Side-chain replacements in a nanobody against a peptidase M15A domain

Target, a Peptidase M15A C-terminal domain-containing protein from unclassified Caudoviricetes: MRNFTIQELTASTTTAAKKINNDPTPEAAENLKQLVDNVLDPLRDAYGKPIRVNSGYRSPALNAAVKGSKTSQHVKGQAADITGGSKQENKKLFEMAQELNLPFCQLIDEKNFSWVHISYDKNNVKRQILHL

Starting nanobody: QVQLQESGGGLVQAGGSLRLSCAASGTIDNSFFYGWYRQAPGKERELVAGITISGIKNYADSVKSRFTISRDNAKNTVYLQMNSLKPEDTAVYYCAAIDVVAGARLYWGQGTQVTVSS

The two are predicted to dock like this:
Amino acid sequence: MRNFTIQELTASTTTAAKKINNDPTPEAAENLKQLVDNVLDPLRDAYGKPIRVNSGYRSPALNAAVKGSKTSQHVKGQAADITGGSKQENKKLFEMAQELNLPFCQLIDEKNFSWVHISYDKNNVKRQILHL
Amino acid sequence: QVQLQESGGGLVQAGGSLRLSCAASGTIDNSFFYGWYRQAPGKERELVAGITISGIKNYADSVKSRFTISRDNAKNTVYLQMNSLKPEDTAVYYCAAIDVVAGARLYWGQGTQVTVSS
Repeated sequence: MRNFTIQELTASTTTAAKKINNDPTPEAAENLKQLVDNVLDPLRDAYGKPIRVNSGYRSPALNAAVKGSKTSQHVKGQAADITGGSKQENKKLFEMAQELNLPFCQLIDEKNFSWVHISYDKNNVKRQILHL
Repeated sequence: QVQLQESGGGLVQAGGSLRLSCAASGTIDNSFFYGWYRQAPGKERELVAGITISGIKNYADSVKSRFTISRDNAKNTVYLQMNSLKPEDTAVYYCAAIDVVAGARLYWGQGTQVTVSS
């Protein structure tokens, strides 16, 4: 892990406001490391500018509090919602993830490039691309 | 598996030009991404310019309009044309490639010194 920390991948304003524990399990921490090593670090290196993590690991309690899907890859530490700071930069991140042929599970344009969801599962590199 | 060899560094006066070359060899002949990165003493390594296999280019703000990245896929080579050089461009310049077949890793060259004197 070069460009991201476990702390920033587990940080949430909801956890501070509602005092929800969002410490990752050992398995989720390993999944976050794999997401960073295989997807986020290569993307950051090629992008060349900071990438903000809006949401990474979500404990079951945090996921419920933000009304996330029960089957969300965030609950496993396999996903991150990221932004480059604007819709234009998010479109660039979305395109670069494809251009670099990154081994993502999902790559999702969220709400007309308001942020980008990207996930990694070593057992399921389906490279699914969605616009939601 | 991937071997990267930089050339073209050296000493140049401010306002001058240099052209860096990076020849790639090994098991990845046409990388999905080549990048030029630089590291000055006491500073973090930073992206200077990148180019994808389809030719999409990305530049650091500090080098826009002065530097041009290009690639020659037939020679498996990437170039950095550096014009209007400034003393703050002094650094070791590293070529890097991303090979997603071998696990989405950056592979680094040895680096070439560029020194811009005032």

The site comprised two helical stretches of the target, D37 to Y47 and M96 to L100, and adjoining loops including N101 to P103. Numbering is sequential along each chain, with no antibody scheme. All structures and binding changes were predicted by computation, not observed.

The first candidate replaced F with Y at position 33, N with F at 58 and I with Y at 98. Binder F33 had rested on target A46 and L100, and I98 on A46, while N58 had hydrogen-bonded to target K92 and the backbone of A46 and Y47. As a result, much predicted affinity was lost. No reliable pose emerged, leaving the cause unresolved.

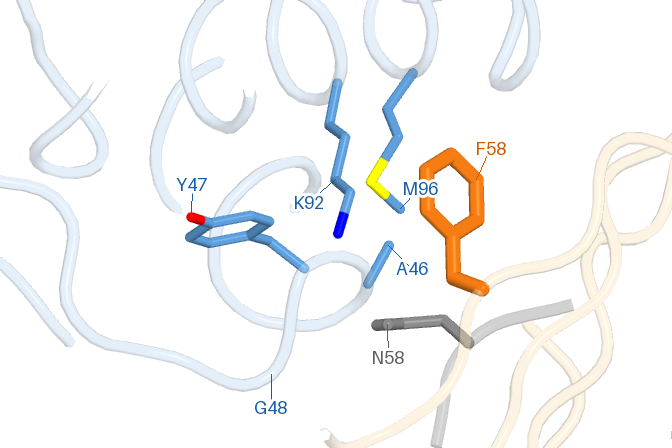
N to F at position 58 near target A46, Y47 and K92, with the old side chain gray, the new one orange and target residues blue. Here and below, any dashes link polar atoms that lie close in one sampled model; the text goes by what most predictions agree on, which may be fewer bonds.

The next candidate carried F to I at position 32, N to H at 58 and V to L at 100. Binder F32 had touched target L100 and N101, V100 had touched N101 and L102, and N58 had held the hydrogen bonds just described. Once these were introduced, the modelled interaction strengthened, making this the current lead. Binder I32 kept target L100, binder L100 reached P42, and H58 lay against M96 and hydrogen-bonded to E99. Binder T52 and I53 also settled on target L100, although S54 lost its bond to E99. Better packing along this helix may have helped.

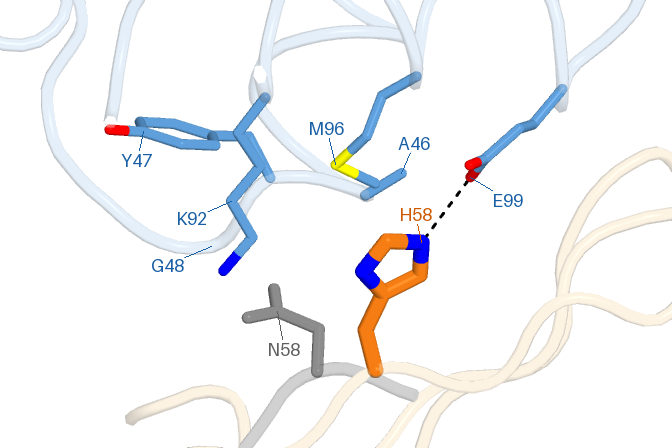
N to H at position 58, with target A46, Y47, K92, M96 and E99.

F to Y at position 33 was then paired with I to L at 53. Both old side chains had touched target L100, with F33 also on A46 and I53 on N101. This variant gave a large predicted affinity loss and no dependable pose. Both candidates bearing Y33 had fared badly, suggesting that a hydroxyl suited this nonpolar patch poorly, though it was never tested alone.

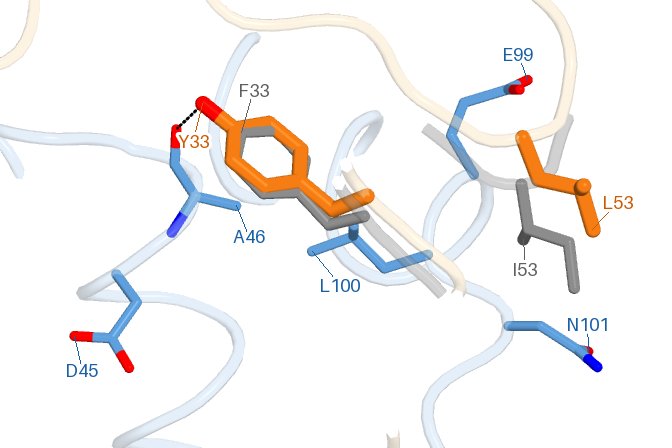
F to Y at position 33 and I to L at 53, with target A46, L100 and N101.

Next came I to S at position 56 and L to Y at 100, where the old residues had contacted target E99 and P42, respectively. The candidate was predicted to bind more tightly and became the current lead. Binder S56 added a hydrogen bond to target E99, while Y100 lay against N38 and P103 and bonded to the N38 backbone. Both hydroxyls had found polar partners, so either could have contributed.

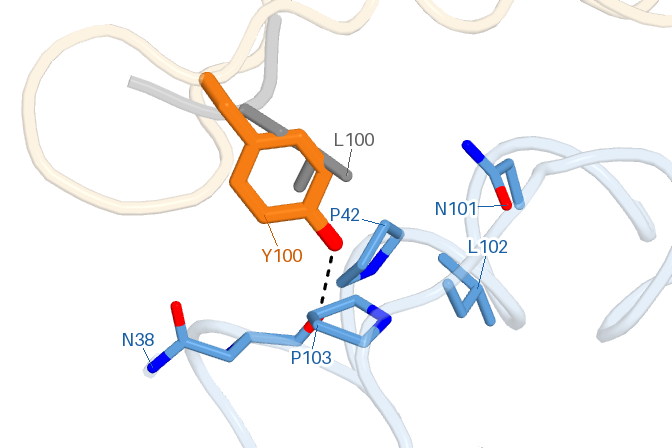
L to Y at position 100, with target N38, P42 and P103.

H to S at position 58 accompanied L to R at 106. Binder H58 had engaged target M96 and E99, and L106 had leaned on R2. The computed binding verdict was much worse, with no trustworthy pose. Serine may have been too short to replace histidine, or arginine may have been repelled by target R2.

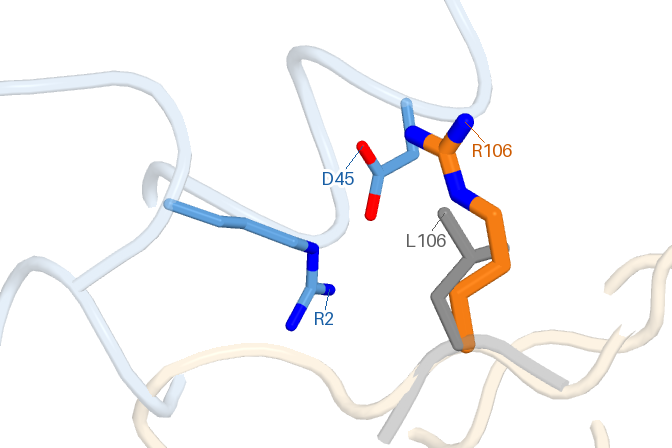
L to R at position 106, laid onto the earlier design's pose, with target R2 and D45.

Another candidate combined S to R at position 54, D to E at 99, A to G at 102 and G to P at 103. Binder S54 had touched target E99 and bonded to its backbone, G103 had grazed N38, and the other two had lacked steady contacts. With these replacements, predicted affinity rose, and all were carried into the current lead. Binder R54 hydrogen-bonded to target N101 and the Q98 backbone, and binder P103 met D37. Binder Y100 shifted its bond to the N38 side chain, while H58 lost its bond to target E99. Proline may have steadied CDR3, but no replacement could be credited separately.

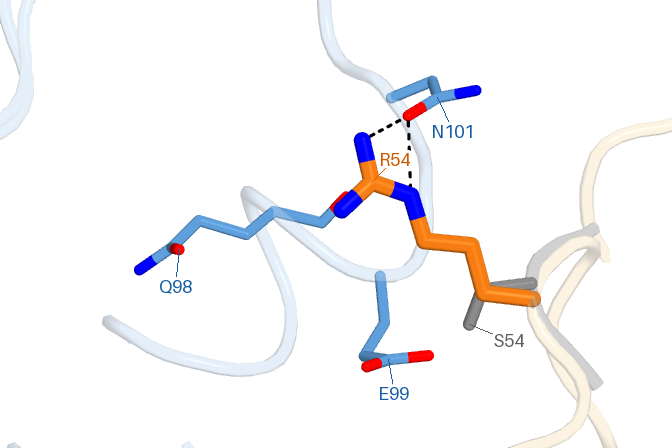
S to R at position 54, with target Q98, E99 and N101.

R to K at position 54, I to T at 98 and L to W at 106 followed. Binder R54 had spanned target Q98, E99 and N101, I98 had covered P42, D45 and A46, and L106 had brushed R2 and D45. Once these were made, the modelled interaction weakened sharply, and no pose was convincing. Lost nonpolar cover at 98 or excess bulk at 106 were possible causes.

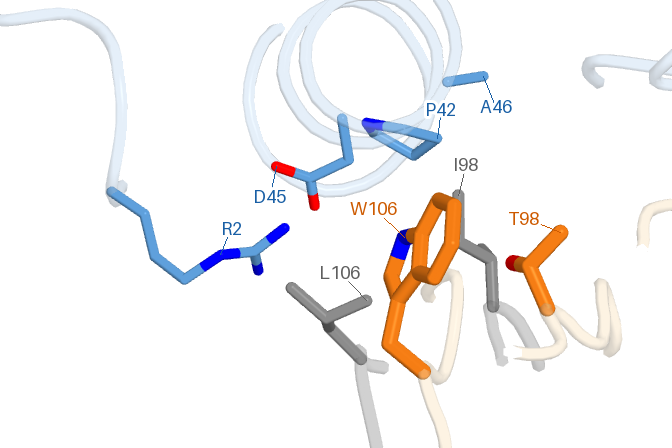
L to W at position 106 and I to T at 98, with target R2, P42, D45 and A46.

The next pair was S to I at position 56 and Y to N at 100. Binder S56 had hydrogen-bonded to target E99, and Y100 had bonded to N38 while resting on N38 and P103. The variant showed a predicted affinity loss. Binder I56 still touched target E99 but could not bond to it, and N100 only skimmed N101 and P103. H58 regained its bond to target E99, apparently too little to offset the lost hydroxyls and ring.

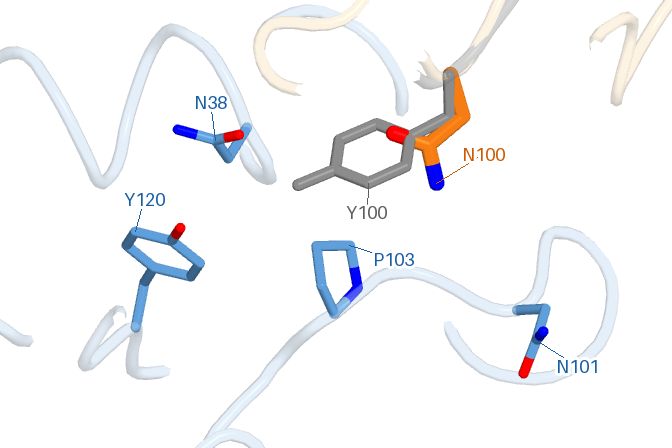
Y to N at position 100, with target N38, N101 and P103.

I to G at position 53 was tried with Y to R at 100. Binder I53 had sat on target L100, and Y100 on N38 and P103. This candidate was expected to bind far less tightly than the current lead. Glycine made no lasting contact, while binder R100 kept target P103 but lost N38 and approached R127. Repulsion between the arginines probably added to the cost.

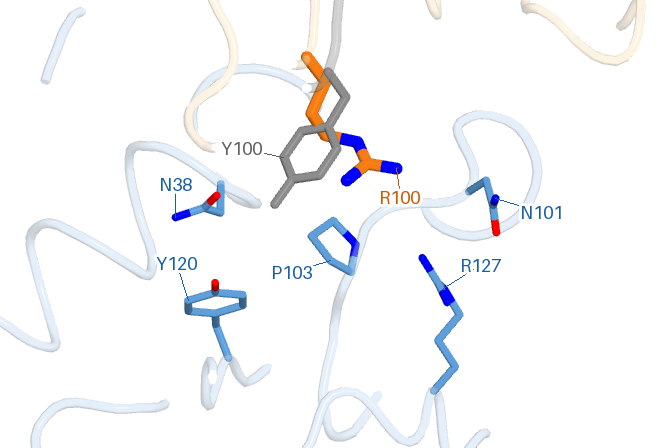
Y to R at position 100, with target N38, P103 and R127.

S to I at position 31 came with R to N at 54. Binder S31 had made no steady contact, whereas R54 had bonded to target N101 and the Q98 backbone and touched E99. Predicted binding improved, and this became the current lead. Binder I31 also stayed clear of the target, N54 kept only the contact with E99, and H58 bonded to E99 again. The contacts did not readily explain the gain, though the arginine's bonds were evidently dispensable.

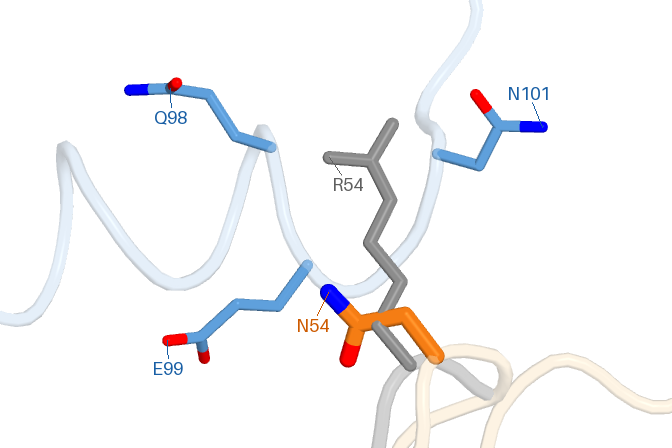
R to N at position 54, with target Q98, E99 and N101.

I to S at position 53 was combined with Y to W at 100. Binder I53 had touched target L100 and N101, and Y100 had held N38 and P103. As a result, predicted affinity fell steeply. Binder S53 lost contact, and I98 left target A46. Tryptophan still covered N38 and P103 but made no hydrogen bond, hinting that an aromatic ring alone was insufficient.

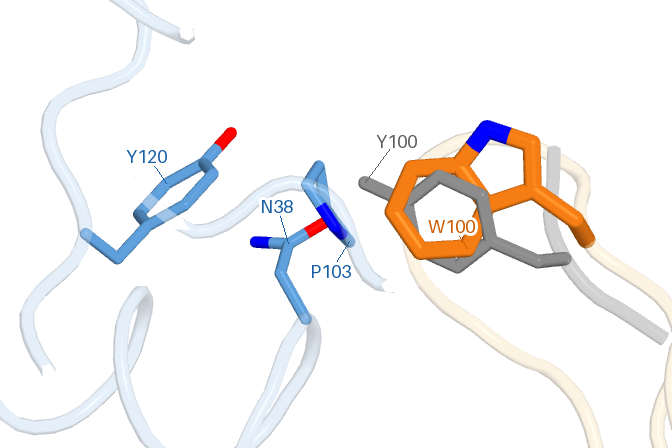
Y to W at position 100, with target N38, P103 and Y120.

A further candidate carried I to G at position 53, N to R at 54, E to D at 99 and Y to N at 100. Binder I53 had contacted target L100 and N101, N54 had contacted E99, and Y100 had held N38 and P103; binder E99 had no steady partner. With these in place, the modelled interaction weakened greatly. Binder R54 stayed on target E99, G53 and D99 made no stable contact, and N100 merely grazed its neighbors. Binder T52 left target L100 and binder P103 left D37, suggesting that both loops had loosened.

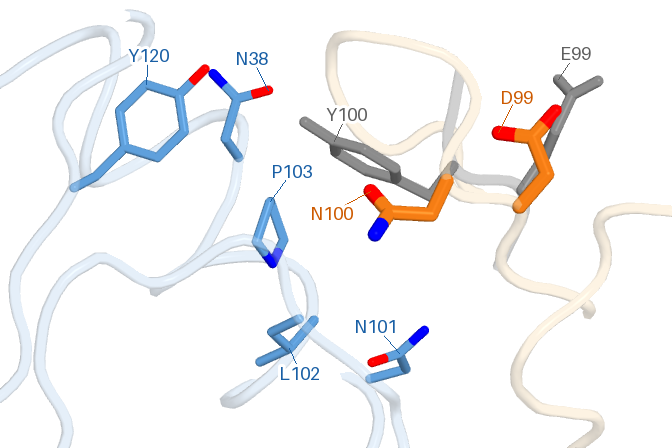
Y to N at position 100 and E to D at 99, with target N38, N101, L102 and P103.

N to D at position 54, Y to L at 100 and L to V at 106 were tested together. The old residues had touched target E99, the N38 and P103 pair, and D45, respectively. The variant gave a large predicted loss. Binder V106 kept target D45, but D54 scarcely reached E99, and binder L100 made only glancing contacts. Binder T52 and I53 left target L100, and binder D61 neared the like-charged target E89. Acid repulsion and the missing tyrosine were both plausible causes.

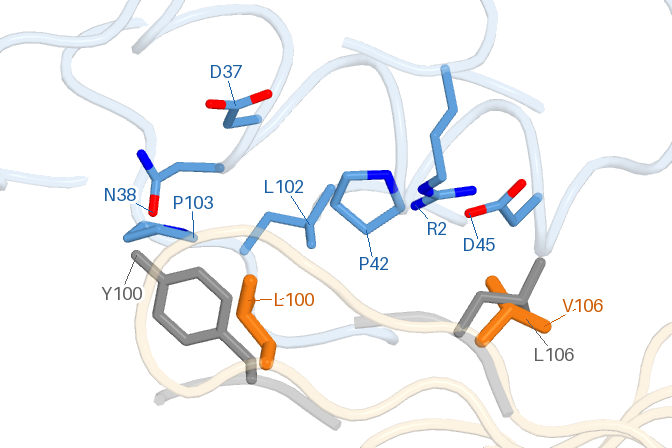
Y to L at position 100 and L to V at 106, with target N38, D45 and P103.

N to D at position 54 was also paired with L to P at 106, whose old residues had rested on target E99 and D45, respectively. This candidate was predicted to bind much less tightly. Binder P106 touched target R2 and D45, and D61 formed a salt bridge with K92, but D54 lost contact and T52 and I53 again left target L100. That recurring pattern suggested that aspartate beside target E99 pushed CDR2 away.

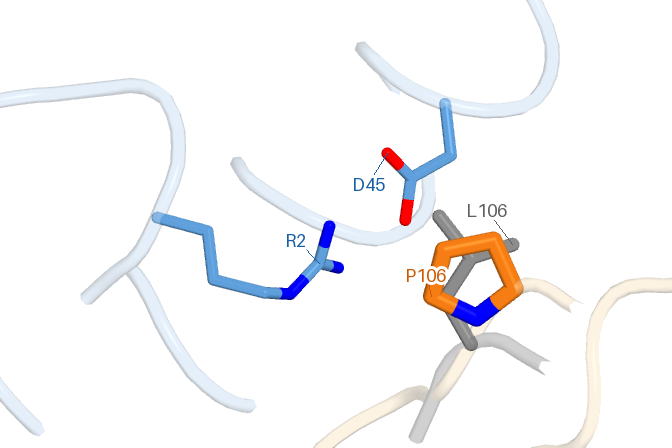
L to P at position 106, with target R2 and D45.

Next were I to Y at position 32, H to R at 58 and P to Y at 103. Binder I32 had brushed target P42, L100 and L102, H58 had engaged M96 and E99, and binder P103 had touched D37. Computed binding worsened severely, with no credible pose. Each side chain had grown, so crowding was possible but unconfirmed.

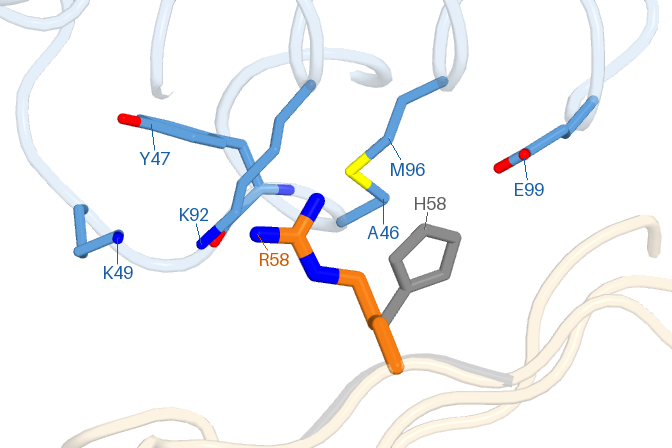
H to R at position 58, laid onto the earlier design's pose, with target K92, M96 and E99.

I to G at position 53 and N to R at 54 were then made on their own. Binder I53 had lain on target L100 and N101, and N54 on E99. Predicted affinity was neither gained nor lost to any clear degree, and the current lead stood. Glycine lost contact and H58 lost its bond to target E99, while binder R54 bonded to the Q98 backbone, perhaps compensating. The steep loss when these two replacements had accompanied D99 and N100 therefore pointed to that CDR3 pair, most plausibly the removal of tyrosine.

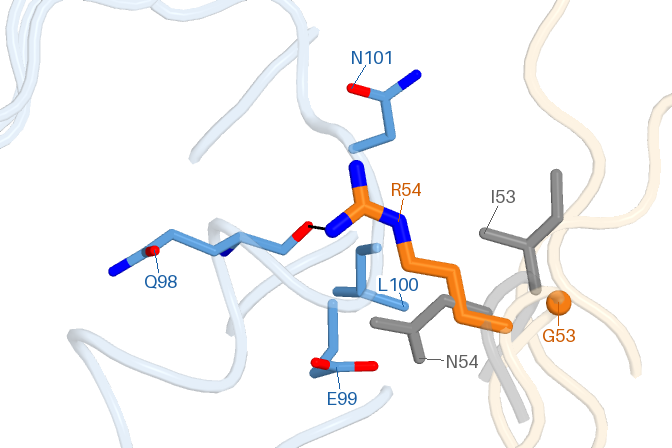
N to R at position 54 and I to G at 53, with target Q98, E99, L100 and N101.

The best design was the lead that introduced I31 and N54, retaining I32, S56, H58, E99, Y100, G102 and P103 from earlier leads. It had a confidently modelled interface and was predicted to bind far better than the start.

Final sequence: QVQLQESGGGLVQAGGSLRLSCAASGTIDNIIFYGWYRQAPGKERELVAGITINGSKHYADSVKSRFTISRDNAKNTVYLQMNSLKPEDTAVYYCAAIEYVGPARLYWGQGTQVTVSS

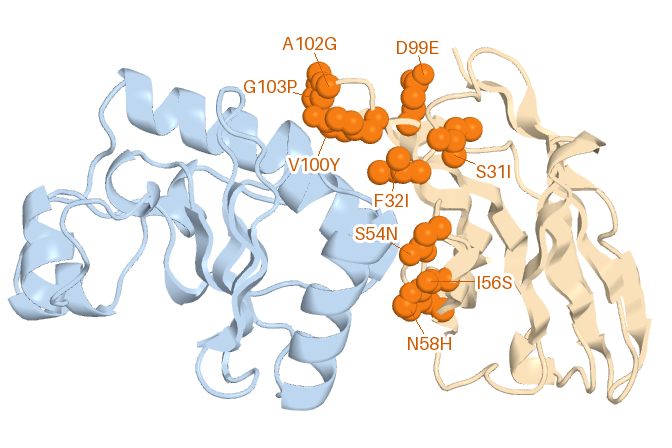
The whole final complex, with the target pale blue, the binder pale orange and side chains that differ from the start as orange spheres.

The predictions favored tyrosine at binder position 100, with its ring against target N38 and P103 and a hydrogen bond to N38. They favored nonpolar F33 and I98 over target A46, histidine at 58 against M96 and E99, and small, neutral polar residues at 54 and 56 beside E99. Binder P103 and A104 met target D37, while Y37 and L106 held D45. Binder I53 covered target L100 but could be spared when arginine occupied 54.

The predictions disfavored aspartate at 54, a positive charge at 100 near target R127, and any tested departure from Y100. Candidates that altered F33, H58, I98 or L106 also fared poorly. Because replacements always came in groups, these preferences remained inferences.